# Nanobody variants against YcgZ

The target is the two-component-system connector protein YcgZ from Erwiniaceae, possibly a single domain of it: MRNNTAGNPEAVNSSVTRLIMTSTPTQQETLGEIVVEILSAGKTLNRKSLCMSLLARADRASSAEVEQHYQKLIGLLLR

The starting nanobody, numbered sequentially like the target, is: QVQLQESGGGLVQAGGSLRLSCAASERLSSILLVGWFRQAPGREREFLAQIVPRIGLTYYAESVKDRTTISRDNAKNTVYLEMNNLNADDTGIYFCAALLPSSDNGNGDFDYWGQGTQVTVSS

Every structure and outcome below comes from computational prediction, not from laboratory measurement.

Step 1. The L33N and L57Q changes together compromise predicted affinity for the target. In the starting design, L33 in CDR1 packs against target L78, and L57 in CDR2 rests on target I74, G75 and L78. The variant cannot be placed with confidence. Polar amides plausibly suit this hydrophobic patch less well than leucines, though either change could be responsible. The starting design remains the parent.

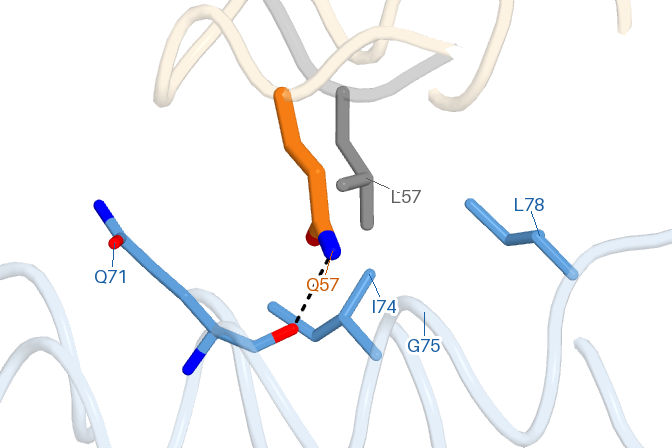
L57Q is shown beside target Q71, I74, G75 and L78, with the old side chain in gray, the new one in orange and target residues in blue. Throughout, dashed lines are the polar contacts of just the one model drawn; the description keeps to bonds found in a majority of the models.

Step 2. The L28I/L33A variant probably binds about as strongly as the parent. CDR1 position 28 has no consistent target contact with either residue. A33 only grazes target L78, but binder L32 now packs there, which may compensate. The hydrogen bonds from CDR3 to target R47 and K48 also rearrange. A large side chain at 33 appears dispensable, and neither change is kept.

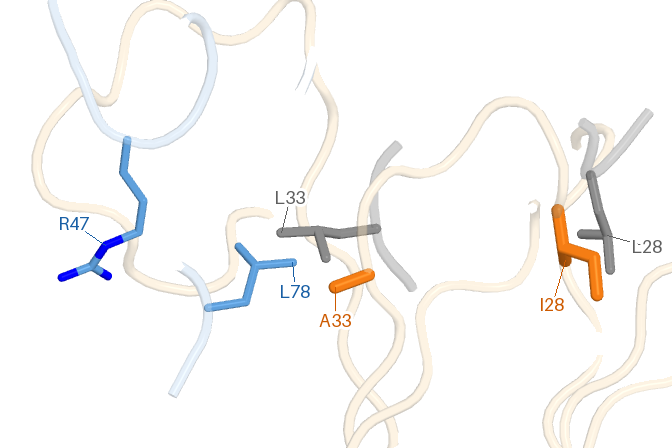
L33A and L28I are shown with target R47 and L78.

Step 3. With L100I and N107G, both in CDR3, predicted binding improves. L100 and N107 only brush the target, whereas I100 and G107 form backbone hydrogen bonds to target K48 and R47, respectively. Binder S103 and N105 gain hydrogen bonds to K48, and D111 forms a salt bridge with it, while the backbone bonds from P101 and G108 disappear. Glycine's flexibility may help the loop settle around these basic residues, but neither change is tested alone. This variant becomes the parent.

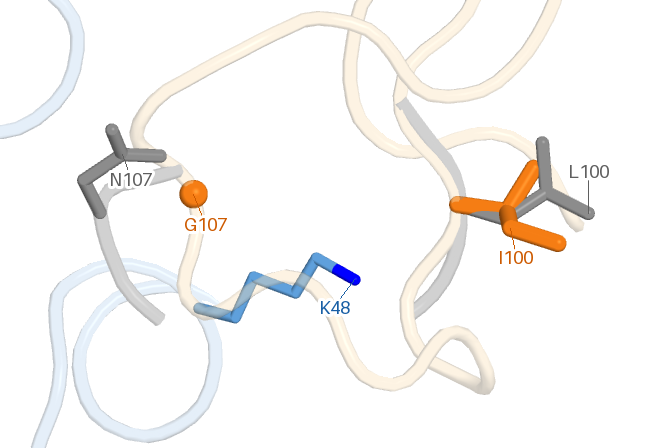
N107G and L100I are shown near target K48, with the old binder laid onto the new pose.

Step 4. The CDR2 changes V52Y and I55L severely compromise predicted affinity. In the parent, V52 lies lightly against target L55, I74 and L78, and binder I55 packs on target L55, Q71 and I74. No reliable binding arrangement emerges for the variant. Tyrosine may be too bulky for the space at 52, and leucine's different branching may fit less well at 55. The parent stays.

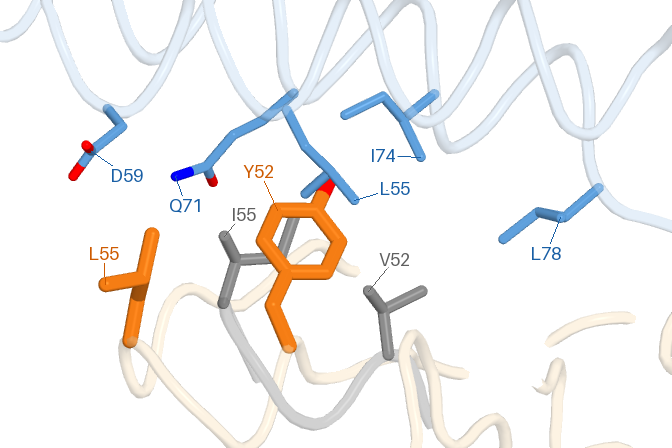
V52Y and I55L are shown with target L55, D59, Q71, I74 and L78.

Step 5. The L32S/R54T/L57Y variant probably binds far less strongly. The parent's L32 packs against target K48, C51 and L78, its R54 against target L55, and its L57 against target I74. Serine and threonine offer less packing surface, while tyrosine puts a broad ring in place of a leucine. With the variant's position on the target uncertain, the loss cannot be apportioned, and all three changes are dropped.

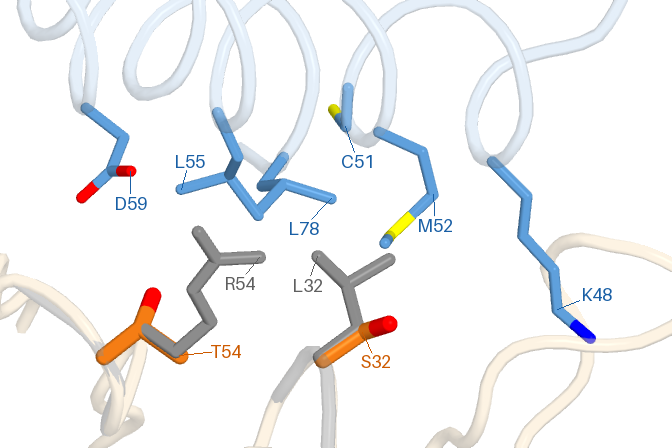
L32S and R54T are shown with target K48, C51, M52, L55, D59 and L78, with the variant laid onto the earlier design's pose.

Step 6. For the CDR3 pair P101E and G108L, modelled binding improves. E101 preserves the proline's packing on target M52 and adds a backbone hydrogen bond to target K48, as binder I100 and S103 each give up a bond to that lysine. G108 hardly reaches target R47, whereas L108 packs against R47, K48, C51 and L77. Binder L32 shifts from C51 to M52, and binder V52 and L57 close onto target L78. The leucine plausibly helps by covering nonpolar surface, including the hydrocarbon stems of R47 and K48, although its effect is not separated from that of E101. Both changes carry forward.

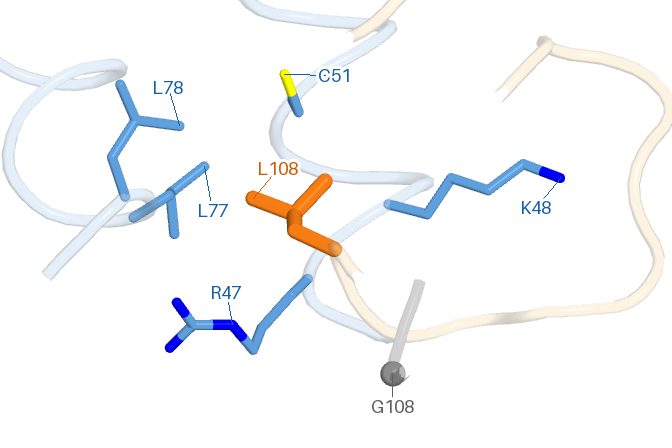
G108L is shown against target R47, K48, C51, L77 and L78, with the old binder laid onto the new pose.

Step 7. Together, L28I, R54K and G107N boost predicted affinity. Position 28 still makes no lasting contact. In CDR2, R54 skims target L55 and D59, and K54 skims only D59. In CDR3, the restored N107 lightly touches target R47, where glycine was similarly close to R47 and K48. These faint contacts do not explain the gain, but glycine at 107 is evidently not required in this background. The variant becomes the parent.

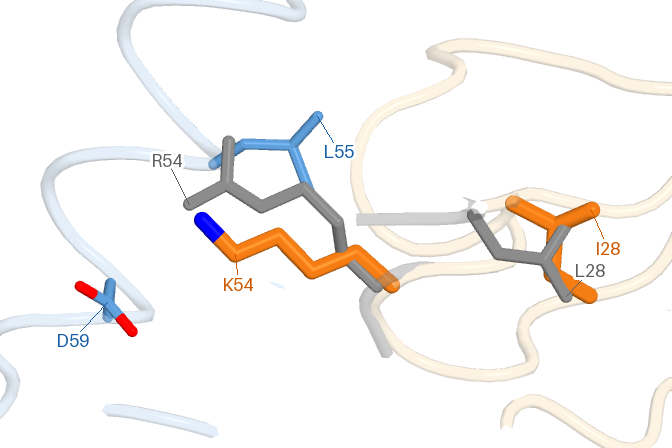
R54K and L28I are shown with target L55 and D59.

Step 8. The Y59E/G106D variant probably binds much less strongly. Y59 in CDR2 packs against target L78 and R79, while E59 keeps only L78. G106 in CDR3 hydrogen-bonds backbone to backbone with target R47 and K48, whereas D106 merely brushes them and N46. Binder L32, I55 and L108 also lose some packing, although L33 and L108 gain target L78. Acidic residues near these basic groups apparently do not make up for the lost ring and backbone pairing. The parent is retained.

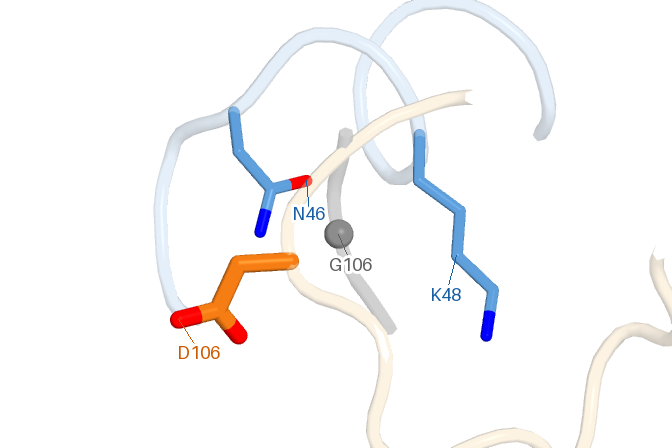
G106D is shown next to target N46 and K48.

Step 9. With L57M and L108I, predicted binding worsens sharply. The parent's L57 packs on target I74 and L78, and its L108 on target R47, K48, C51 and L77. Both replacements are hydrophobic, yet the variant has no dependable docked position. Shape therefore seems to matter at one or both sites, since methionine is longer and more flexible than leucine and isoleucine branches closer to the backbone. Neither change is kept.

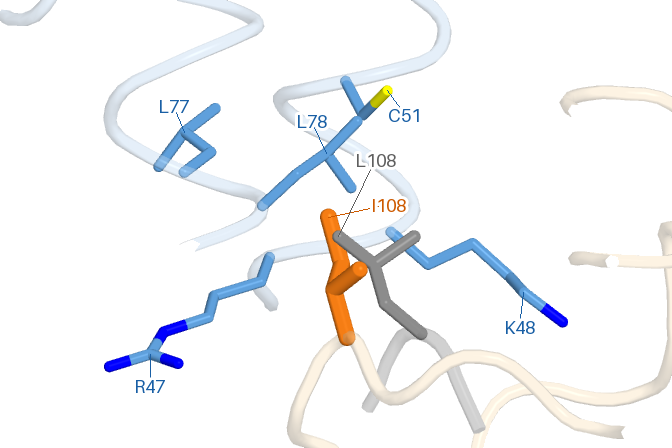
L108I is shown with target R47, K48, C51, L77 and L78.

Step 10. The combination of V52Y, L57T and E101S greatly compromises predicted affinity. In the parent, V52 packs against target L55 and L78, L57 against target I74 and L78, and E101 against target M52. The variant's placement is unresolved. As in step 4, tyrosine may crowd position 52, but the smaller, polar threonine and serine could also leave hydrophobic surface uncovered. The parent stands.

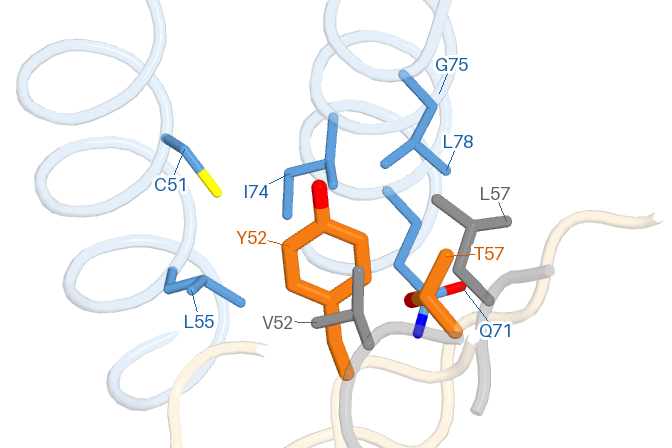
V52Y and L57T are shown with target C51, L55, Q71, I74, G75 and L78.

Step 11. The E101L/S102Y variant, altered only in CDR3, probably binds far less strongly. L101 keeps the backbone hydrogen bond to target K48 but loses the packing on target M52, and Y102 has as little contact with K48 as serine does. Binder L32 comes away from K48 and M52, and binder V52 from target L55. New contacts from binder L33 and Q50 to target L78, and from I100 to K48, apparently fail to offset this loosening along the target helix. Both changes are dropped.

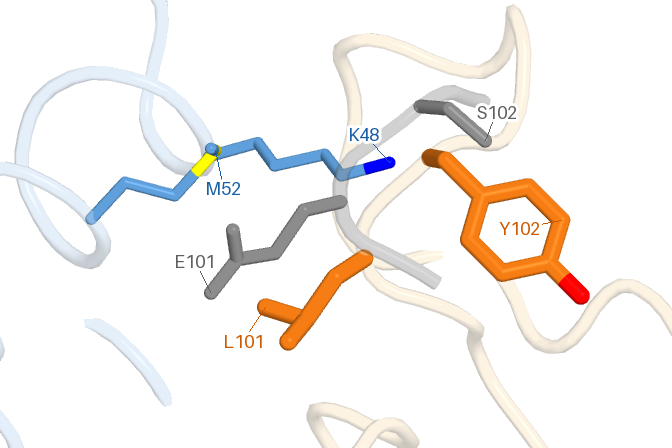
E101L and S102Y are shown beside target K48 and M52.

Step 12. For I55L and N107D, computed binding worsens. The binder's new leucine still packs on target L55 but loses the isoleucine's contacts with target Q71 and I74, and binder L57 lets go of target L78. D107 turns a faint contact with target R47 into a salt bridge, and binder K54 now packs against target D59. The lost CDR2 packing seems to outweigh these gains, consistent with the suspicion about leucine in step 4. The parent is unchanged.

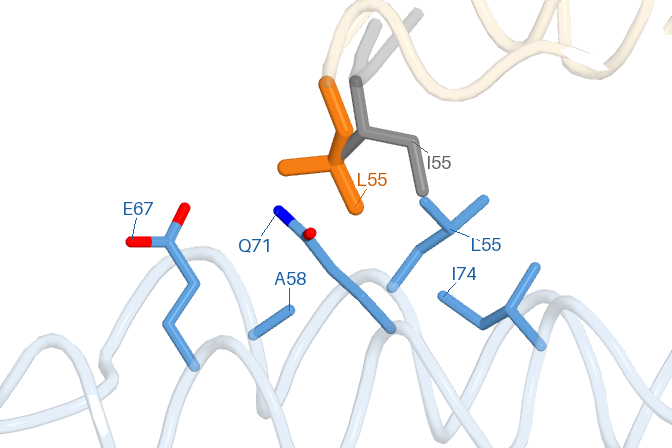
I55L is shown with target L55, A58, E67, Q71 and I74.

Step 13. The L32A, L57F and E101R changes heavily compromise predicted affinity, leaving no trustworthy model of the complex. Alanine removes most of the side chain that packs on target K48 and M52, and phenylalanine may be too broad for the leucine's place on target I74 and L78. Arginine brings positive charge close to target K48, where E101 makes its backbone bond. Any of these could contribute, and none is kept.

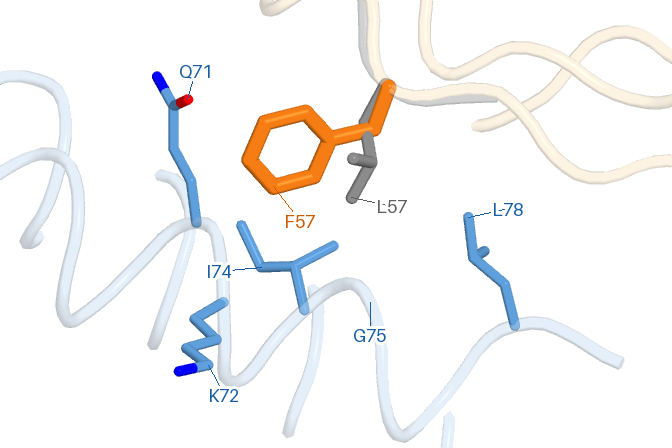
L57F is shown near target Q71, K72, I74, G75 and L78, with the variant laid onto the earlier design's pose.

Step 14. The L57K/D104Y/G106S variant probably binds much less strongly, and its docking is uncertain. Lysine puts a charge where L57 meets hydrophobic target I74 and L78. In CDR3, D104 has only marginal contact with target K48, but G106 pairs with the backbone of target R47 and K48, a close approach that even serine might hinder. The individual effects are unknown, and the parent stays.

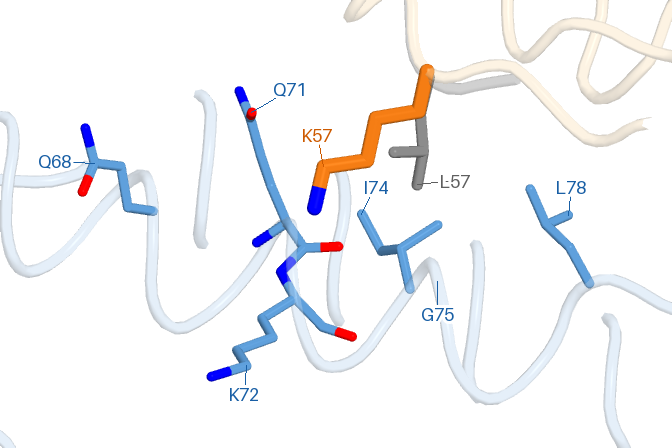
L57K is shown near target Q68, Q71, K72, I74, G75 and L78, with the variant laid onto the earlier design's pose.

Step 15. With Y59D and G106Q, predicted binding worsens. D59 in the binder scarcely reaches target L78 and loses the tyrosine's packing on target R79. Q106 packs against target N46 but forfeits the backbone pairing with R47 and K48. Binder I100 gains a backbone hydrogen bond to K48, while L108 loses its packing there. The decline is smaller than in step 8, but positions 59 and 106 again change together, so their contributions remain entangled. Neither change carries forward.

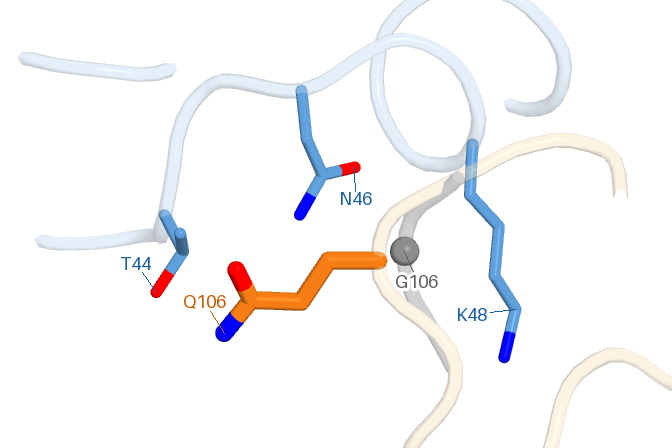
G106Q is shown with target T44, N46 and K48.

Step 16. The L32A and Y59V changes strongly compromise predicted affinity, and the variant cannot be positioned reliably. The parent's L32 covers target K48 and M52, and its Y59 covers target L78 and R79. Both replacements are nonpolar but shorter, so they may simply fail to reach these partners. The parent is retained.

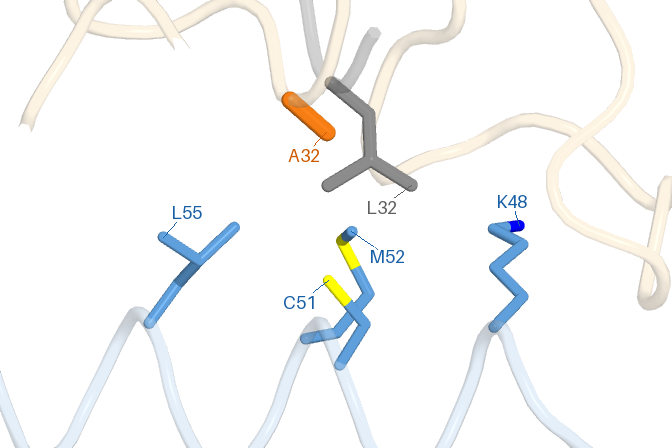
L32A is shown with target K48, C51, M52 and L55.

The best design is the step 7 variant, which differs from the start by L28I, R54K, L100I, P101E and G108L. Its interface is modelled with confidence, and it is predicted to bind far more strongly than the starting nanobody.

Its sequence is: QVQLQESGGGLVQAGGSLRLSCAASERISSILLVGWFRQAPGREREFLAQIVPKIGLTYYAESVKDRTTISRDNAKNTVYLEMNNLNADDTGIYFCAALIESSDNGNLDFDYWGQGTQVTVSS

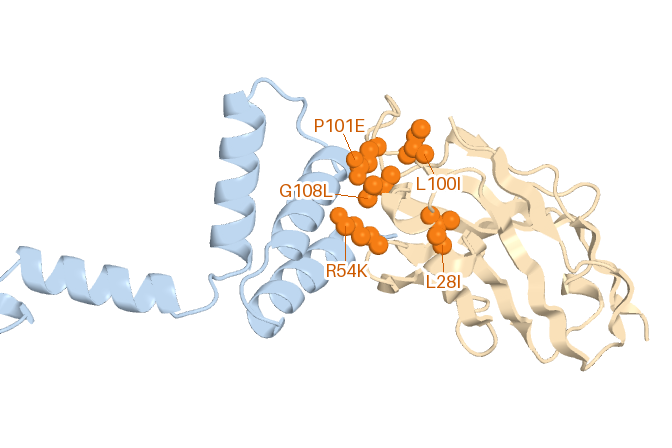
The whole final complex is shown with the target in pale blue, the binder in pale orange and the side chains that differ from the start as orange spheres.

The predictions favor a binder that covers the target's largely hydrophobic surface at C51, M52, L55, I74, L77 and L78 with closely fitting aliphatic side chains. In the nanobody, these are leucine at 32, 57 and 108, valine at 52 and isoleucine at 55, with tyrosine at 59 extending the contact to target R79. Around target R47 and K48, they favor backbone hydrogen bonds from CDR3 through E101, S103 and G106, with E101 also packing on target M52 and glycine plausibly allowing the close approach at 106. Binder positions 28 and 33 appear more tolerant.

The predictions disfavor shortening binder residue 32 or 59, placing tyrosine at 52, adding a side chain at 106, and replacing L57, for which polar, charged, aromatic and methionine variants all fare worse. Even swaps between leucine and isoleucine at 55 and 108 accompany losses, and a new salt bridge does not appear to repay lost packing. Because every step combines changes, these preferences are inferred from recurring patterns and modelled contacts rather than from single substitutions.